Researcher: The target is a DUF559 domain-containing protein from Devosia sp. Root635: MRRQPTEAESKLWLLLRDRRFVNHKFRRQVPIGPYIADFACYASKLIVEADGSQHIESQRDIVRDAELARRGFRLLRLRNDHIFTRPDDILEAIWTALHTSETQ

The starting binder is a nanobody: QVQLQESGGGLVAAGGSLRLSCAASGNISGIYFMGWYRQAPGKERELVASILSDGSIYYADSVKGRFTISRDNAKNTVYLAMASLKPEDTAVYYCAALKYRPLPPVSVELLTQMYWGQGTQVTVSS

Folding the sequences together gives this model.
Amino acid sequence: MRRQPTEAESKLWLLLRDRRFVNHKFRRQVPIGPYIADFACYASKLIVEADGSQHIESQRDIVRDAELARRGFRLLRLRNDHIFTRPDDILEAIWTALHTSETQ
Amino acid sequence: QVQLQESGGGLVAAGGSLRLSCAASGNISGIYFMGWYRQAPGKERELVASILSDGSIYYADSVKGRFTISRDNAKNTVYLAMASLKPEDTAVYYCAALKYRPLPPVSVELLTQMYWGQGTQVTVSS
């Protein structure tokens, strides 16, 4: 069930611990229904995940994404290369997602 | 905001057919998933069928071979053709949509919360 985090996931966790997010508690390896999210903030219903540039299993991902969304979560996928090379931009993207209202 | 309007529900005898429609309106750019969920009394909503912007289609095992999802892009409408209906298909059927929202300055997608229609009742009598 649990796997070792990739280098990108480890770096992303450090970024999620930035002082600007002190009021948004992220947890690692969060069970949500039948799935495990890399990182989730329950209060904001936001999942954050490190994402490789190409995914051979994209069709499987849509079933997972729909189930997470059905449970009320939004999902932010962050490119692995940007996590290492553009960390300030990653921090800004996470901050924007946390402060974006999605209403119908 | 995305508004979803279902139609086509009703009462039908076992073995019969119905066709549900769901029209999307409002801020519909970026919708990449549209689908049908159903909720029977005392159960959680379950995904029945979906269609992606690239045309990929999913069906739950319980409806494969009996239900067909299709889309009319000009009308921003998805359909669920339901055939060989069984009493177990009795439920409120909800249209649902997901859209993405690009976030500068990085090329990422924020998948929004799911948008829901109001639901339409399908009742299959034995």

With each chain numbered sequentially, how does it sit?

Modeller: Structures and binding effects here are computational judgements, not measurements. The binder's Phe33, Leu98 and Met114 cover a target helix around Ala66, while framework Tyr37 and Trp116 meet target Arg70. CDR3 runs along the target strand containing Leu75, pairing backbones through its own Leu111.

Researcher: Binder Tyr115 in CDR3 only grazes target Glu102. Would Y115V be a step backward?

Modeller: No, the prediction is more like standing still. Valine makes no steady contact and a few contacts elsewhere lapse, so the ring seems dispensable.

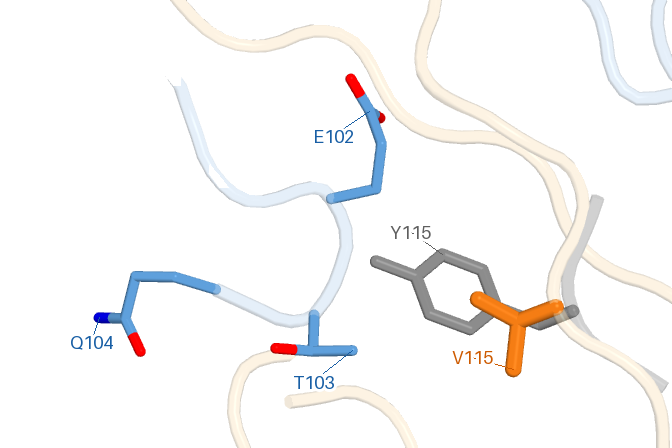
Y115V near target Glu102, Thr103 and Gln104, with the old side chain gray, the new one orange and target residues blue. In every panel, a dashed line is a polar contact in that particular model; some don't hold up in repeat predictions, and the text doesn't count them.

Researcher: I'm thinking about F33L, E109W and Q113F. CDR1's Phe33 rests on target Ile62 and Ala66; in CDR3, Glu109 skims the target strand and Gln113 meets target Glu102. Worth it?

Modeller: Probably not; binding is predicted to fall, so Gln113 and the others stay. Trp109 gains a backbone hydrogen bond with target Arg77, and Phe113 reaches target Arg74, but Leu33 loses target Ala66. Thinner coverage of the helix may be responsible.

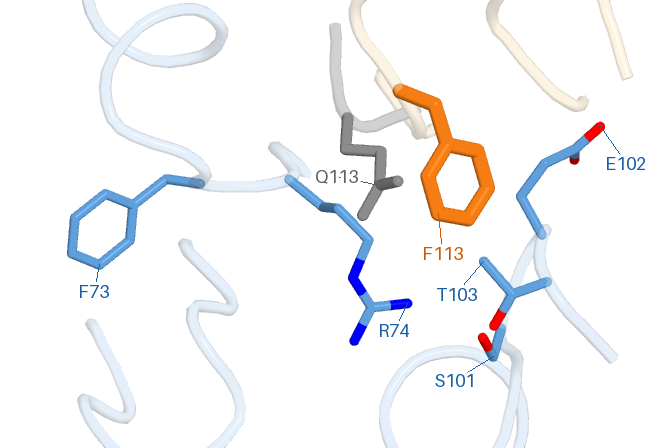
Q113F with target Phe73, Arg74 and Glu102.

Researcher: Classify L98Q, E109Y and Q113P, all in CDR3: enhancing, neutral or detrimental? Leu98 lies against target Ala66 and Ala69.

Modeller: Strongly detrimental, as predicted. No reliable pose emerges. Proline could distort the loop, but the three effects cannot be separated.

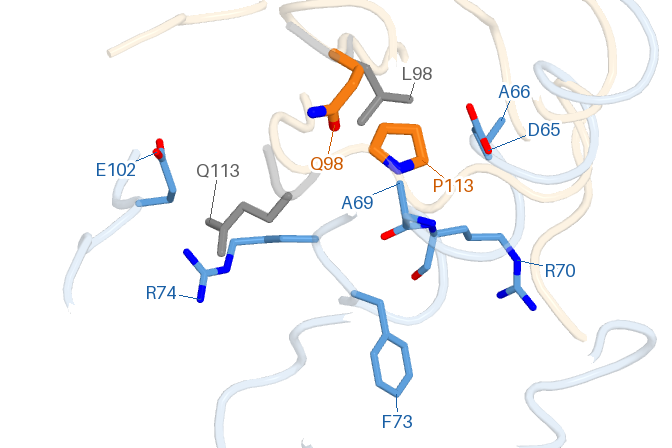
L98Q and Q113P laid onto the earlier design's pose, near target Ala66, Ala69 and Glu102.

Researcher: CDR2's Ser56 has no lasting target contact. Would S56D set the binder back?

Modeller: No, predicted binding holds level. Aspartate only brushes target Glu57, probably too remotely for the like charges to matter.

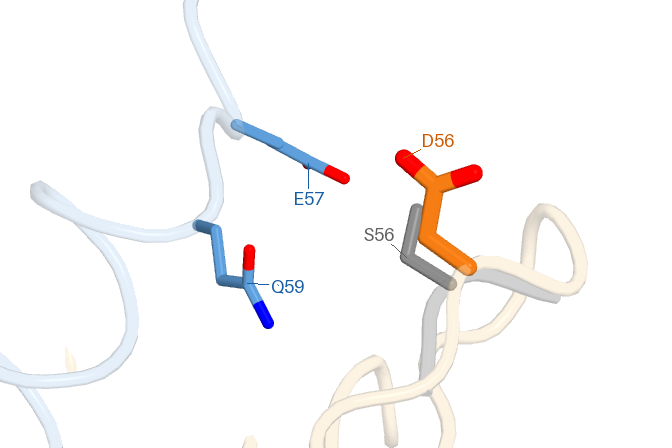
S56D near target Glu57 and Gln59.

Researcher: Are F33E, L98W and Y115T worth making? They replace two residues covering target Ala66, plus the peripheral tyrosine.

Modeller: Probably not; predicted binding falls sharply, with no dependable pose. Charge and extra bulk against a largely nonpolar patch are plausible causes.

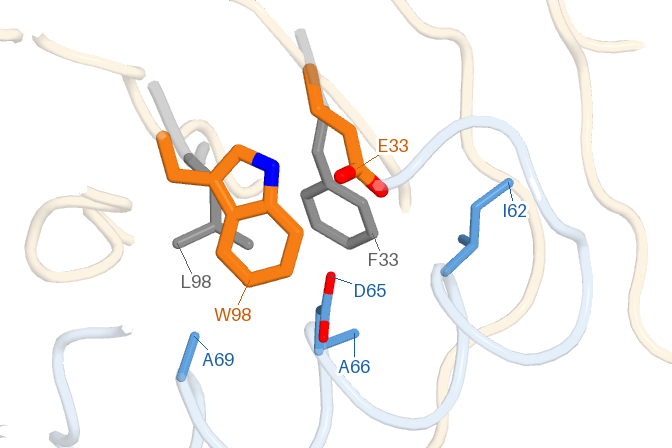
L98W and F33E with target Ile62, Asp65, Ala66 and Ala69.

Researcher: How would you classify Y32H, L98D and L110T? CDR1's Tyr32 touches target Ile62, Leu98 the helix alanines, and CDR3's Leu110 target Leu76.

Modeller: Strongly detrimental in the prediction, and the binder cannot be placed with confidence. Burying aspartate near target Asp65 could be costly, though all three substitutions alter hydrophobic contacts.

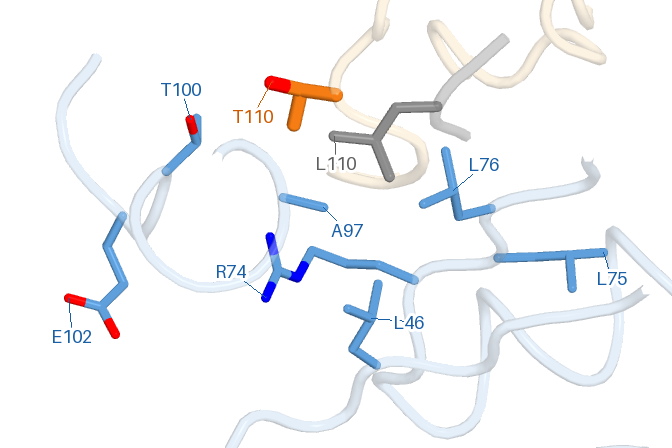
L110T with target Leu46, Leu76 and Ala97.

Researcher: Would L98W alone, over target Ala66 and Ala69, be a step backward?

Modeller: Yes, predicted binding worsens. Tryptophan keeps both alanines and reaches target Asp65, but binder Leu111 loses that residue. The large ring may crowd its neighbour.

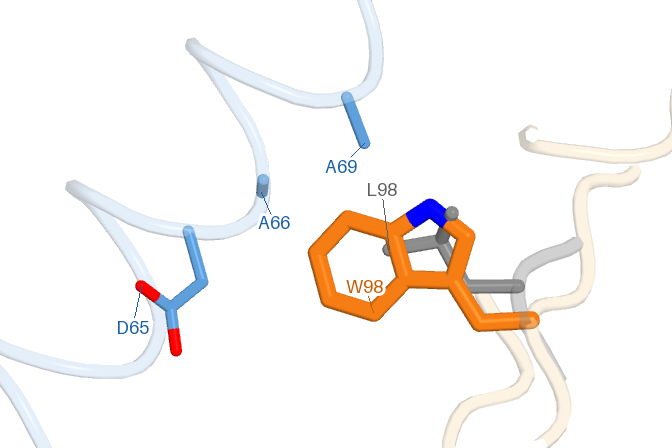
L98W with target Asp65, Ala66 and Ala69.

Researcher: I'm considering F33W, S56T and S107D. Phe33 covers target Ile62 and Ala66; neither Ser56 nor CDR3's Ser107 has a steady partner. Worth it?

Modeller: Probably, yes. A gain is predicted, making this the best design so far. Trp33 sits on target Ala66, Thr56 stays free, and Asp107 forms a salt bridge with target Arg79. The broader ring or the charge pair could explain it.

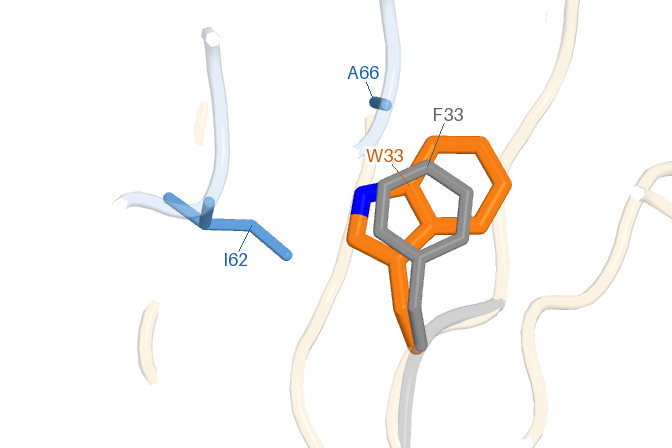
F33W with target Ile62 and Ala66.

Researcher: On that design, classify L52I, L98Q and T112G. CDR2's Leu52 touches target Ile62, Leu98 the alanines, and CDR3's Thr112 target Glu102.

Modeller: Neutral by prediction, so they are not kept. Ile52 retains target Ile62, Gln98 retains target Ala69, and Gly112 makes only glancing contacts. Binder Tyr37 gains a hydrogen bond to target Glu67, perhaps offsetting the losses. Glutamine at 98 is tolerated in this company.

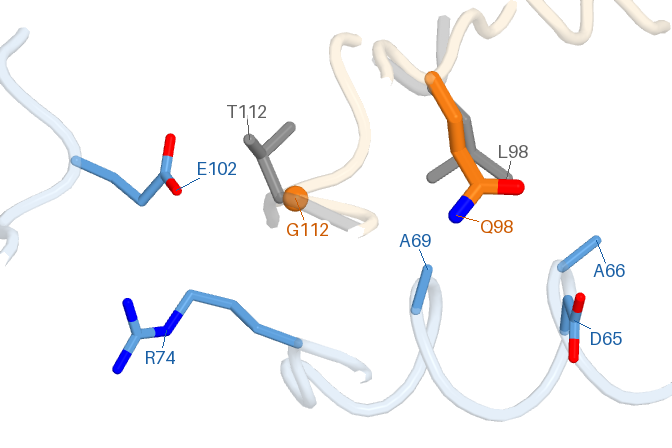
L98Q and T112G with target Ala66, Ala69, Arg74 and Glu102.

Researcher: Binder Gln113 now hydrogen-bonds to the backbone of target Glu102. Would Q113T lose ground?

Modeller: No, it is predicted to stand still. Threonine contacts target Gly72 and Arg74 instead, apparently an even trade.

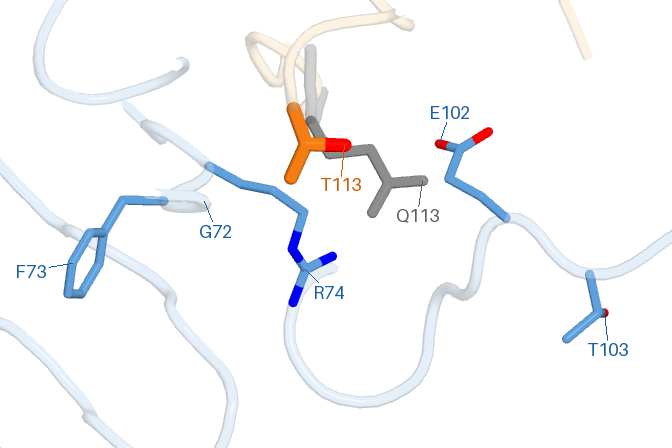
Q113T with target Gly72, Arg74 and Glu102.

Researcher: Binder Glu109 now forms a salt bridge with target Arg60. Is E109Y worth it?

Modeller: Not for binding; no change is expected. Tyrosine merely skims the target strand. The lost bridge seems to contribute little, as is common for exposed charge pairs.

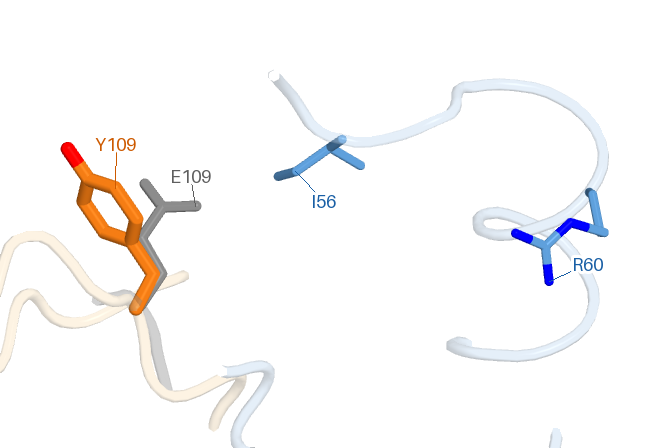
E109Y near target Ile56 and Arg60.

Researcher: Classify L98Q, E109Y and M114F. Besides the leucine on the helix and that salt bridge, this changes CDR3's Met114, which spans target Ala66, Ala69 and Arg70.

Modeller: Strongly detrimental, the prediction says. Gln98 hardly reaches the helix, and both Phe114 and binder Tyr37 lose target Arg70. The other two substitutions have appeared in neutral mutants, so suspicion falls on the rigid phenylalanine, or on its combination with Gln98.

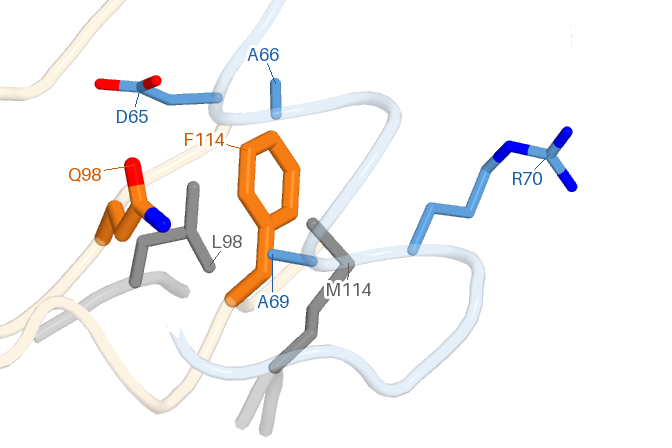
M114F and L98Q with target Asp65, Ala66, Ala69 and Arg70.

Researcher: Binder Leu111 touches target Asp65 and Leu75, pairing backbones with the latter. Would L111M be a step backward?

Modeller: No, a predicted step forward, and the best design so far. Methionine keeps those interactions and adds target Ala69 and Arg74. Its longer, unbranched chain probably fills the space between helix and strand better.

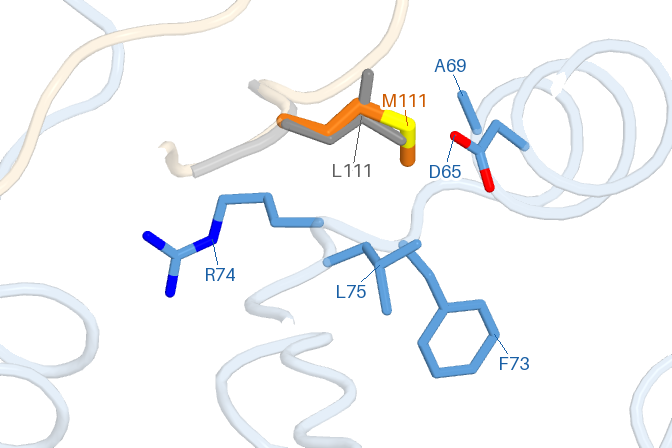
L111M with target Asp65, Ala69, Arg74 and Leu75.

Researcher: With Met111 in place, are Y32K, L52T and Y58S worthwhile? Tyr32 and Leu52 touch target Ile62, while CDR2's Tyr58 now has no steady contact.

Modeller: Probably, yes. Predicted binding rises, and all three join the best design so far. Thr52 keeps target Ile62, Lys32 and Ser58 have no steady partners, and binder Leu98 shifts from target Ala69 to Asp65. These contacts don't explain the gain.

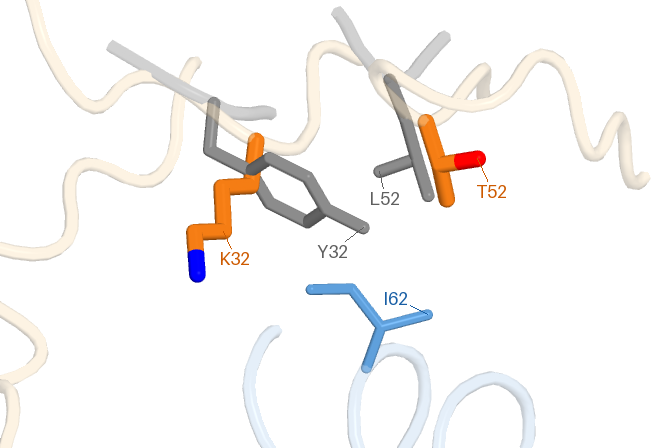
Y32K and L52T with target Ile62.

Researcher: CDR3's Pro105 rests against target Asp89 and Glu92. Is P105N enhancing, neutral or detrimental?

Modeller: Predicted neutral, so proline stays. Asn105 makes a backbone hydrogen bond to target Arg86, and binder Lys99 and Arg101 pair with target Glu102. Packing on target Ala97 and Leu76 is lost, which may cancel those gains.

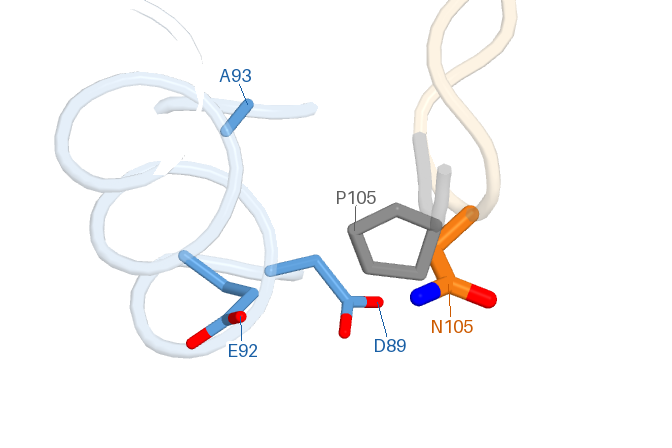
P105N with target Asp89, Glu92 and Ala93.

Researcher: Would L98T, Y100E and M111I be a step backward? Leu98 covers target Asp65 and Ala66, CDR3's Tyr100 touches target Ile62 and hydrogen-bonds to Asp65, and Met111 links helix and strand.

Modeller: Yes, predicted binding worsens. Thr98 only grazes target Ala69, Glu100 loses its contacts, and Ile111 keeps the backbone pairing but gives up target Ala69 and Arg74. All three reduce coverage of the helix, so the blame may be shared.

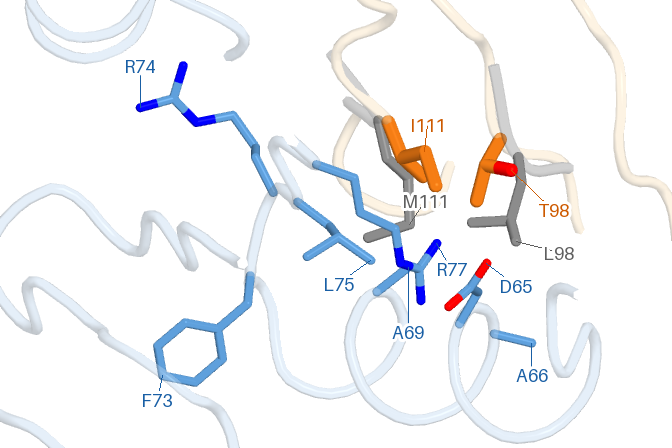
M111I and L98T with target Asp65, Ala66, Ala69, Arg74 and Leu75.

Researcher: Which design is best overall?

Modeller: The one carrying Y32K, F33W, L52T, S56T, Y58S, S107D and L111M: QVQLQESGGGLVAAGGSLRLSCAASGNISGIKWMGWYRQAPGKERELVASITSDGTISYADSVKGRFTISRDNAKNTVYLAMASLKPEDTAVYYCAALKYRPLPPVDVELMTQMYWGQGTQVTVSS

Its modelled interface is confident, and its predicted binding is far better than at the start.

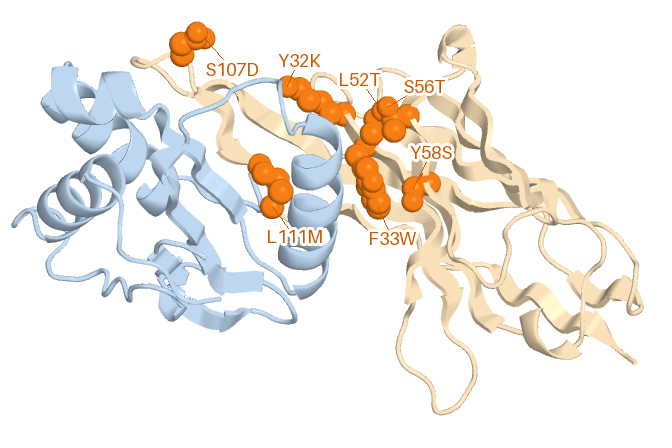
The final complex, with the target pale blue, the binder pale orange and side chains differing from the start as orange spheres.

Researcher: What does this target want from a binder?

Modeller: The predictions favor close, mostly hydrophobic coverage of the target helix from Ile62 to Arg70. On the binder, that means an aromatic at 33, medium-sized leucine at 98, flexible methionine at 114, and Tyr100 hydrogen-bonding to target Asp65, with Tyr37 and Trp116 against target Arg70. Along the strand, they favor Val108 on target Leu76 and Leu78, and backbone pairing with target Leu75 through position 111. Methionine there is the one gain traced to a single substitution.

Binder positions 56, 105, 109, 113 and 115 each accept an alternative with little predicted change. Salt bridges seem secondary, and even Asp107's is not among the final contacts. The predictions argue against tryptophan at 98 and, less certainly because the substitutions came in groups, against acidic residues at 33, 98 or 100, proline at 113 and phenylalanine at 114.